Q: What are the target and the starting binder?

A: The target is an anti-sigma factor antagonist from Amycolatopsis, possibly a single domain of it: MRQWPVGCRGATEIAITVRQIDDSAVVVAVRGEIDSTNAEALSGALSAALPGTARMIVDFGEVTFCGSSGLRVLVLAREACAARGTGFLVLPSPVVRRAVTMCELDRVLPLASEDETVTTRLTGHS

The binder is a nanobody, numbered sequentially along its chain: DVQLQESGGGLVQAGGSLRLSCAASGSIDDMLVVGWWRQAPGKEREFVARILSDRSTNLADSVKGRFTISIDSAENTLALQMNRLKPEDTAVYYCFAFKNGSYWGQGTQVTVSS

Predicted structure:
């Protein structure tokens, strides 16, 4: 039986950035692994960026793992955007696209095509 | 954790100006979002202005052209310059920051008389 160190209960690290890509669109970009230890921080960042935003883009291109808690955050963010008339789009990594499909959320979450992903990232990098 | 303290509220005639300031215990430059929300009597708290980690700014449509948001990195303060104030700007103004969680100030009252 493996013993875990007592008091060593760190949250999984993710890197989040929030940036404007034009007058009305915001990109929330995430790098790393999303699980139950960090999903609330991600949800908070999305909530803080939502007011006054006409389009929210969640860039998961550098996400290497996305558990069910991360997928739930995306679904709730989509619902919050819909309630406000804000556009919503996810830029997936292959891992995220697979997770969405395996959880049967591909008809709920708007995932960018590969062409949309490239176009969106070029616009946001200026 | 981050502690936020607002100052600069008060009573002003319509058409006047006020400058709100928010002092933070943590580095504002490390926040993902910093900004101002307001709550008028009997209404829900609403977004006013924010600065993102890339220093881009967003303002609510109702205040665009009248309000300016800024960071003074040397003083580690967030400011809201409010010009051409209207009675509908009357509210408690809250400083807000997000880093690993949401942090709110205590609020400062702004009252605009006609």
């Amino acid at each position: 039986m493996r013993q875990w160190p007592v008091g060593c209960r760190g949250a999984t690290e993710i890197a989040i950035t929030v940036r404007q890509i034009d007058d009305s669109a915001v990109v929330v970009a995430v790098r790393g692994e999303i699980d139950s230890t960090n999903a609330e921080a991600l949800s908070g960042a999305l909530s803080a960026a939502l007011p006054g935003t006409a389009r929210m883009i969640v860039d998961f291109g550098e996400v290497t793992f996305c558990g069910s808690s991360g997928l739930r955050v995306l679904v709730l963010a989509r619902e919050a955007c819909a309630a406000r008339g804000t556009g919503f789009l996810v830029l997936p990594s292959p891992v995220v696209r697979r997770a969405v499909t395996m959880c049967e959320l591909d008809r709920v979450l708007p995932l960018a095509s590969e062409d949309e992903t490239v176009t969106t990232r070029l616009t946001g990098h200026s | 954790d981050v502690q936020l303290q607002e100052s600069g509220g008060g009573l002003v005639q319509a058409g006047g100006s006020l400058r709100l300031s928010c002092a933070a215990s943590g580095s504002i430059d490390d926040m993902l979002v910093v900004g101002w929300w307001r709550q008028a009597p009997g209404k829900e708290r609403e977004f006013v202005a924010r600065i993102l980690s890339d220093r881009s700014t967003n303002l609510a449509d109702s205040v665009k052209g009248r309000f300016t948001i800024s960071i003074d990195s040397a003083e580690n303060t967030l400011a809201l310059q409010m010009n051409r104030l209207k009675p509908e700007d009357t509210a408690v103004y809250y400083c807000f920051a997000f880093k690993n969680g949401s942090y709110w100030g205590q609020g400062t009252q702004v009252t605009v008389s006609s």

Q: Where do they meet?

A: The site spans a target helix rich in small residues (A41, G44, A45, A48, A49), the following loop (P51, G52), and strand residues I16 to Q20 and V26. All structures and binding effects here are computed, not measured. Each mutant is compared with its parent, the best design up to that point.

Q: Is F96K, in the binder's CDR3, predicted to improve or worsen binding?

A: Worsen it. F96 rests against target A48, and the mutant has no reliable docking pose. Lysine probably brings a charge that this nonpolar spot cannot satisfy.

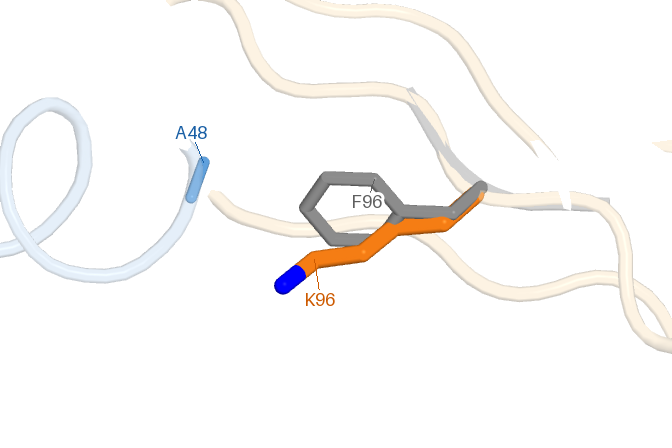
F96K beside target A48, with the old side chain gray, the new one orange and the target blue. Dashes in these pictures mark polar contacts in a single prediction; only those that persist from model to model count as bonds in the text.

Q: Is predicted binding diminished with V33L, in CDR1?

A: Yes, diminished. V33 also touches target A48, and with leucine the model cannot place the binder confidently. Both are hydrophobic, so size or shape may matter.

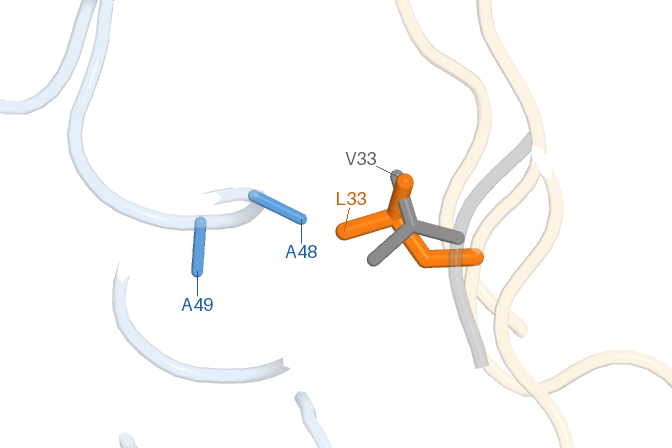
V33L with target A48 and A49.

Q: With L52F in CDR2, would the modelled complex be more or less stable?

A: More stable, so this becomes the parent. The ring keeps leucine's contacts with target V18, Q20 and V26 and trades R19 for A49, plausibly bridging strand and helix. The gain comes despite binder N58 losing its hydrogen bond to target Q20.

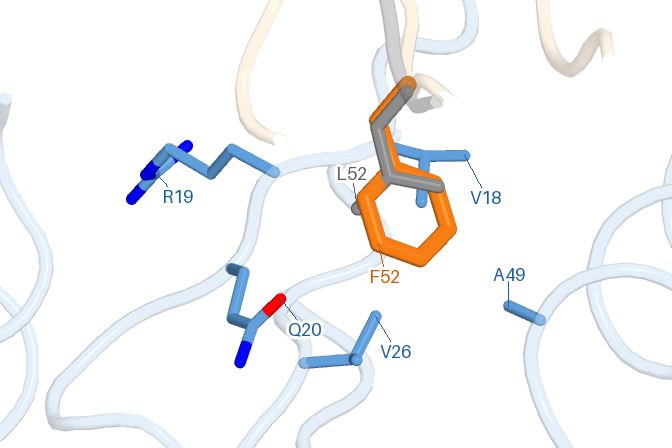
L52F among target V18, R19, Q20, V26 and A49.

Q: Is V33A a predicted upgrade over that parent?

A: No, a large downgrade, with no dependable pose. Alanine may be too short to replace valine against target A48.

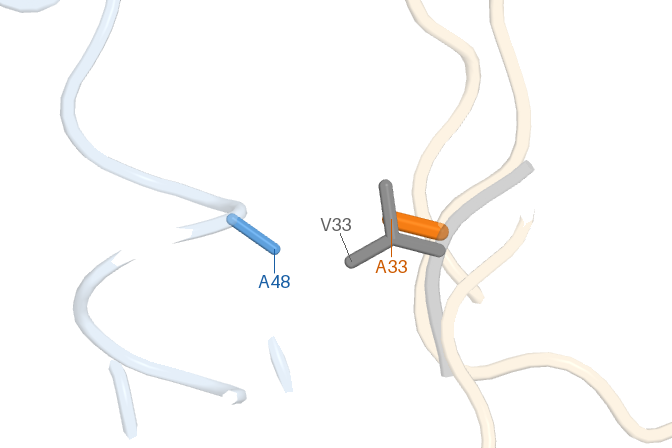
V33A next to target A48.

Q: In the model, does R50K in CDR2 tighten or loosen the complex?

A: It tightens it, and is carried forward. Lysine keeps arginine's hydrogen bonds to the backbone of target A48, A49 and P51, while giving up the nonpolar contact with A49 and a bond to T53. Binder T57 and N58 gain hydrogen bonds to target Q20, and N58 another to the G52 backbone, though binder F98 leaves target A41. A compact amine may suit the carbonyls at the helix end while letting its neighbors settle closer.

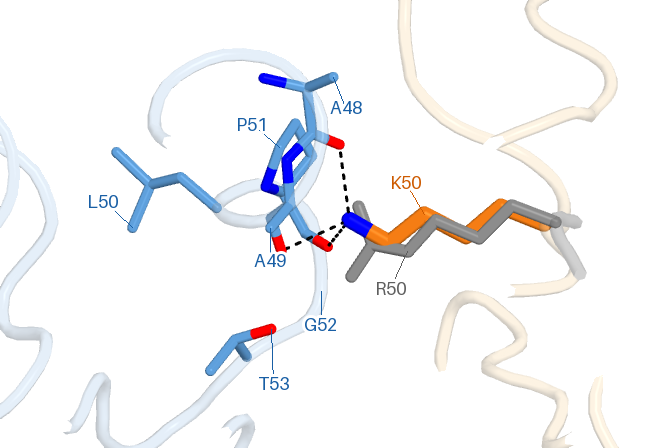
R50K facing target residues A48 through T53.

Q: Should D54W, also in CDR2, help or hurt predicted binding?

A: Hurt it badly. D54 lies against target R19, and the tryptophan mutant finds no convincing pose. Bulk and the loss of negative charge near arginine could both contribute.

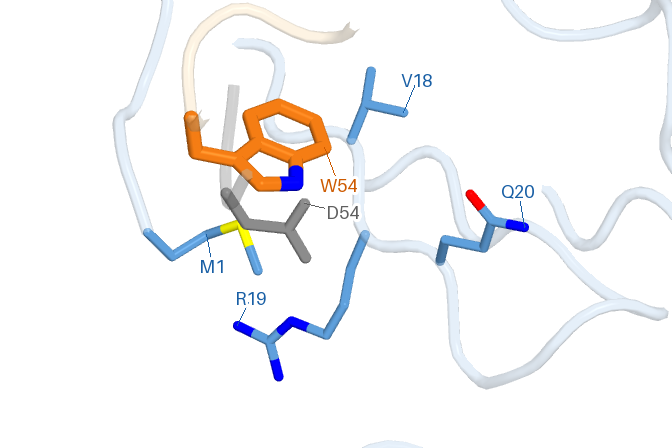
D54W with target M1, V18, R19 and Q20.

Q: Does computed binding fall with D54Q?

A: Yes. Glutamine makes no lasting target contact, binder F52 loses target A49, and binder S56 and T57 lose hydrogen bonds to target Q20. Both replacements are longer and uncharged, suggesting that a short acid suits this spot.

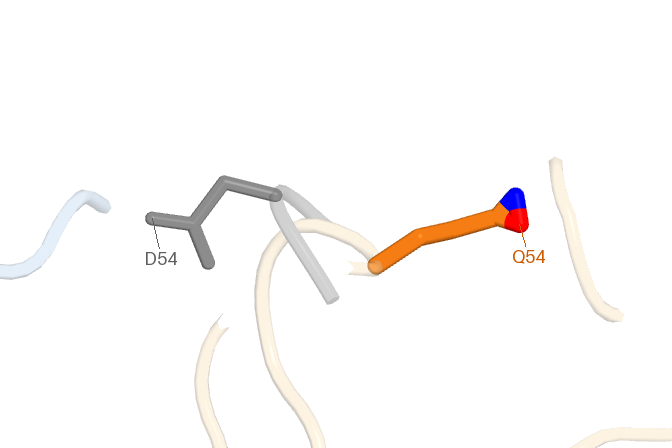
D54Q, with the old binder laid onto the new pose and no target residue near enough to draw.

Q: Would L32K in CDR1 make the predicted complex more or less stable?

A: More stable, and it joins the parent. Leucine leans on target I16, whereas lysine hydrogen-bonds to that residue's backbone. Binder V33, F52 and F98 pick up target V18, R19 and A41, respectively. The F52 contact with A49, the D54 contact with R19 and the S56 bond to Q20 go. Lysine's length and polar tip may suit the edge of the strand.

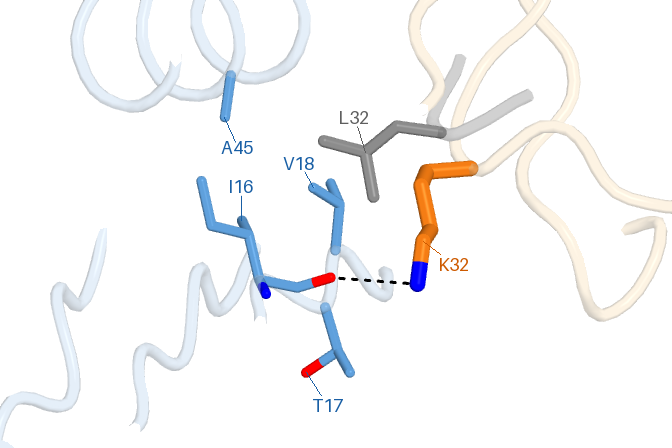
L32K near target I16, T17, V18 and A45.

Q: Does the model rate V33W as an upgrade?

A: No, a steep downgrade. Valine now sits between target V18 and A48, where tryptophan probably cannot fit, and the docking becomes uncertain.

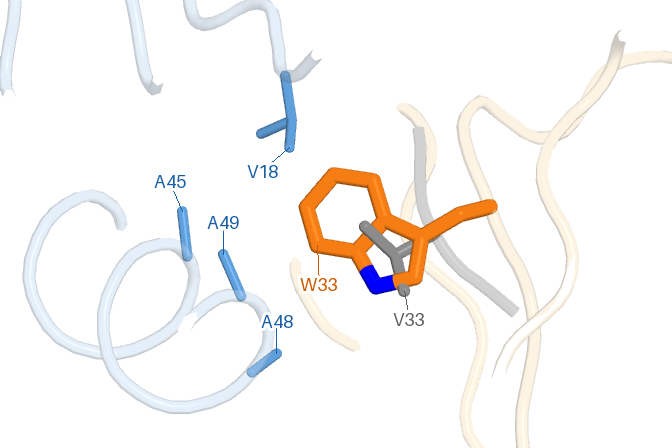
V33W with target V18, A45, A48 and A49.

Q: Does N58G, in CDR2, tighten or loosen the modelled complex?

A: It loosens it greatly, leaving no trustworthy pose. N58 hydrogen-bonds to target Q20 and the G52 backbone, and nestles against G52. Glycine removes that bridging side chain and may also make the binder floppier.

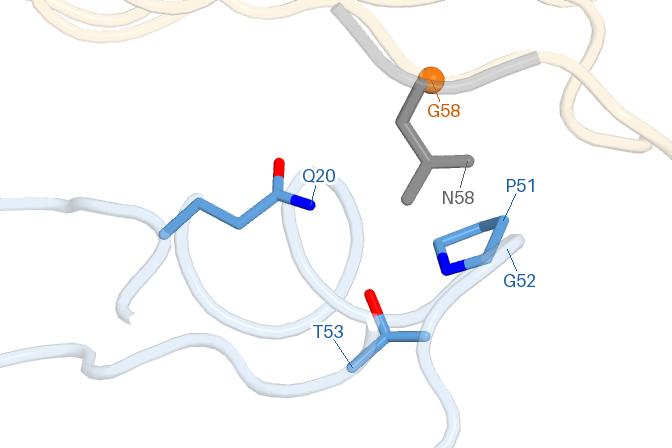
N58G beside target Q20, P51, G52 and T53.

Q: Does K32G improve or worsen predicted binding?

A: It worsens it sharply. The hydrogen bond to the target I16 backbone disappears, and glycine only grazes target V18. The position seems to need a side chain that reaches the strand.

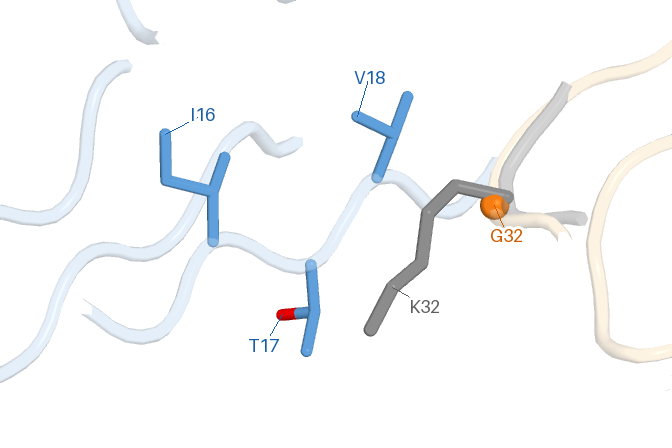
K32G with target I16, T17 and V18.

Q: Is binding expected to diminish with S56E, in CDR2?

A: Yes, greatly. Serine just brushes target Q20, while glutamate makes fuller contact, and binder F52 loses target R19. These changes do not readily explain so large a drop, but more contact is evidently no guarantee of a better prediction.

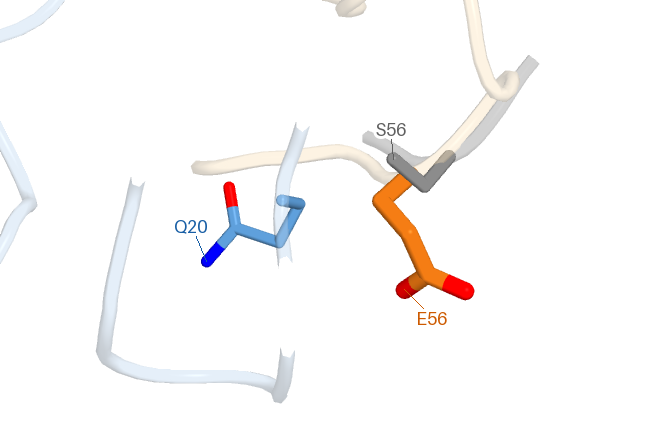
S56E next to target Q20.

Q: With F96V, is the computed complex more or less stable?

A: Much less stable, with no settled pose. Valine is nonpolar but may not reach target A48. Taken with the lysine mutant, this suggests that the broad ring matters.

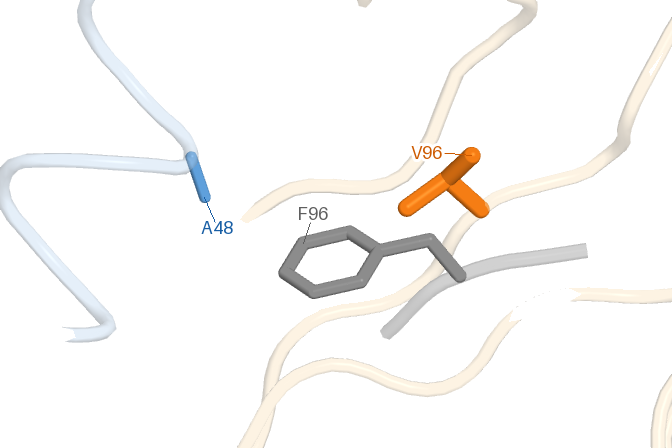
F96V beside target A48.

Q: Is V33Y an upgrade in the predictions?

A: No, a major downgrade. Valine's contacts with target V18 and A48 give way to an unreliable pose. Smaller and larger replacements have all fared worse, which points to a snug space suited to valine.

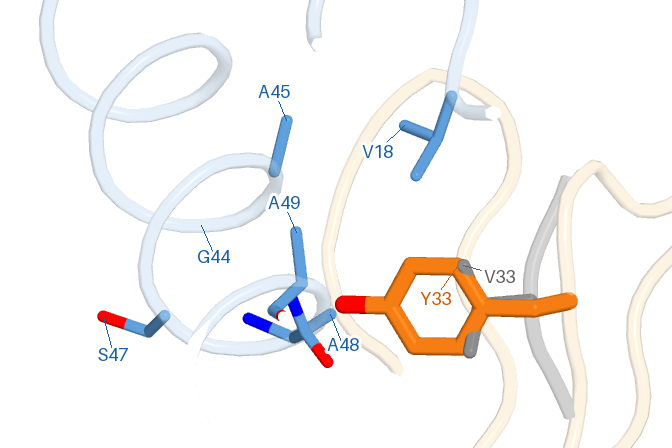
V33Y, laid onto the earlier design's pose, with target V18, G44, A45, S47, A48 and A49.

Q: Does F52L tighten or loosen the complex in the model?

A: It tightens it, giving a new parent. Leucine keeps target V18 and Q20 but drops R19 and V26. Binder S53 gains contact with target T17 and a backbone-to-backbone hydrogen bond with V18, and binder K50 settles against target A49. Hydrogen bonds from binder K32, T57 and N58 to target I16, Q20 and G52, respectively, are lost.

This reverses an earlier favorable substitution, but K32 and K50 have arrived since. In that setting, the smaller side chain may let CDR2 pair more closely with the target strand.

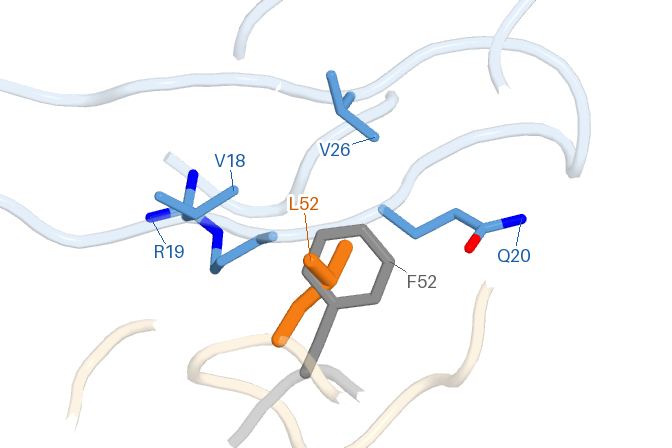
F52L among target V18, R19, Q20 and V26.

Q: Is K32M predicted to improve or worsen binding?

A: Worsen it considerably. Methionine touches target I16 just as lysine now does, yet binder V33, S53 and F98 lose target V18, T17 and I16, respectively. Lysine's charged tip may help position the loop, although the parent shows no hydrogen bond from it, so the cause is unclear.

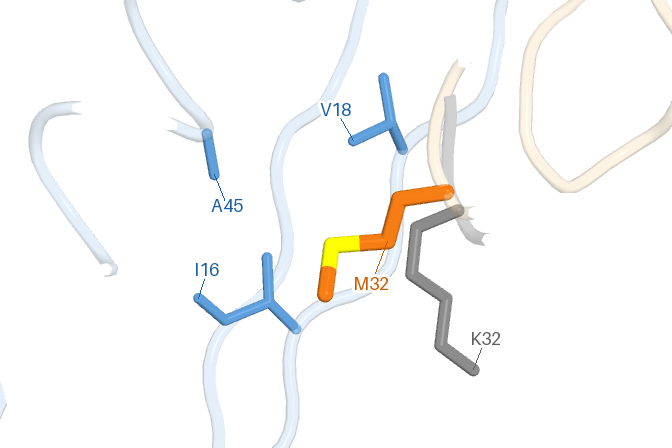
K32M with target I16, V18 and A45.

Q: Which design comes out best overall?

A: The one carrying L32K and R50K, with leucine restored at 52. It has a confidently modelled interface and is predicted to bind far better than the start: DVQLQESGGGLVQAGGSLRLSCAASGSIDDMKVVGWWRQAPGKEREFVAKILSDRSTNLADSVKGRFTISIDSAENTLALQMNRLKPEDTAVYYCFAFKNGSYWGQGTQVTVSS

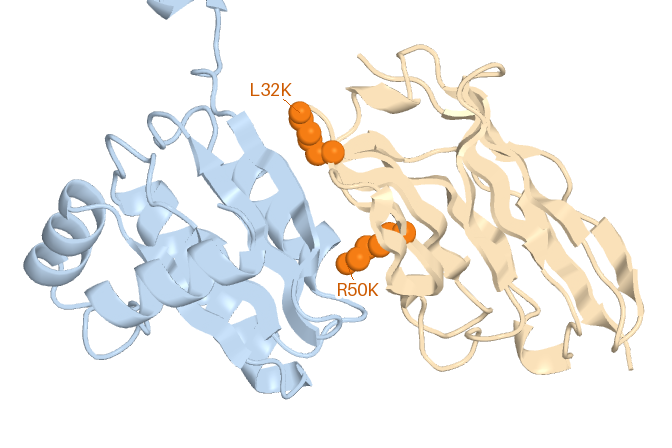
The whole final complex, with the target pale blue, the binder pale orange and the changed side chains, K32 and K50, as orange spheres.

Q: What does this target want from a binder?

A: The predictions favor closely fitted nonpolar side chains over the helix: binder V33 between target V18 and A48, and F96 against A48. Binder W37 also meets A48, F98 covers target I16, A41, G44 and A45, and F47 covers P51 and G52, though these three are untested by substitution.

Around that core, they favor binder K50 bonding to the backbone at the helix end and K32 beside target I16. Along the strand, they favor a hydrophobic residue at binder 52, leucine once both lysines are present, with S53 pairing with target V18, D54 by R19, and a small S56 and a hydrogen-bonding N58 at Q20.

The changes to avoid, by these predictions, are resizing V33, removing the ring at 96, putting glycine at 32 or 58, replacing K32 with methionine, and using longer side chains such as tryptophan or glutamine at 54 or glutamate at 56.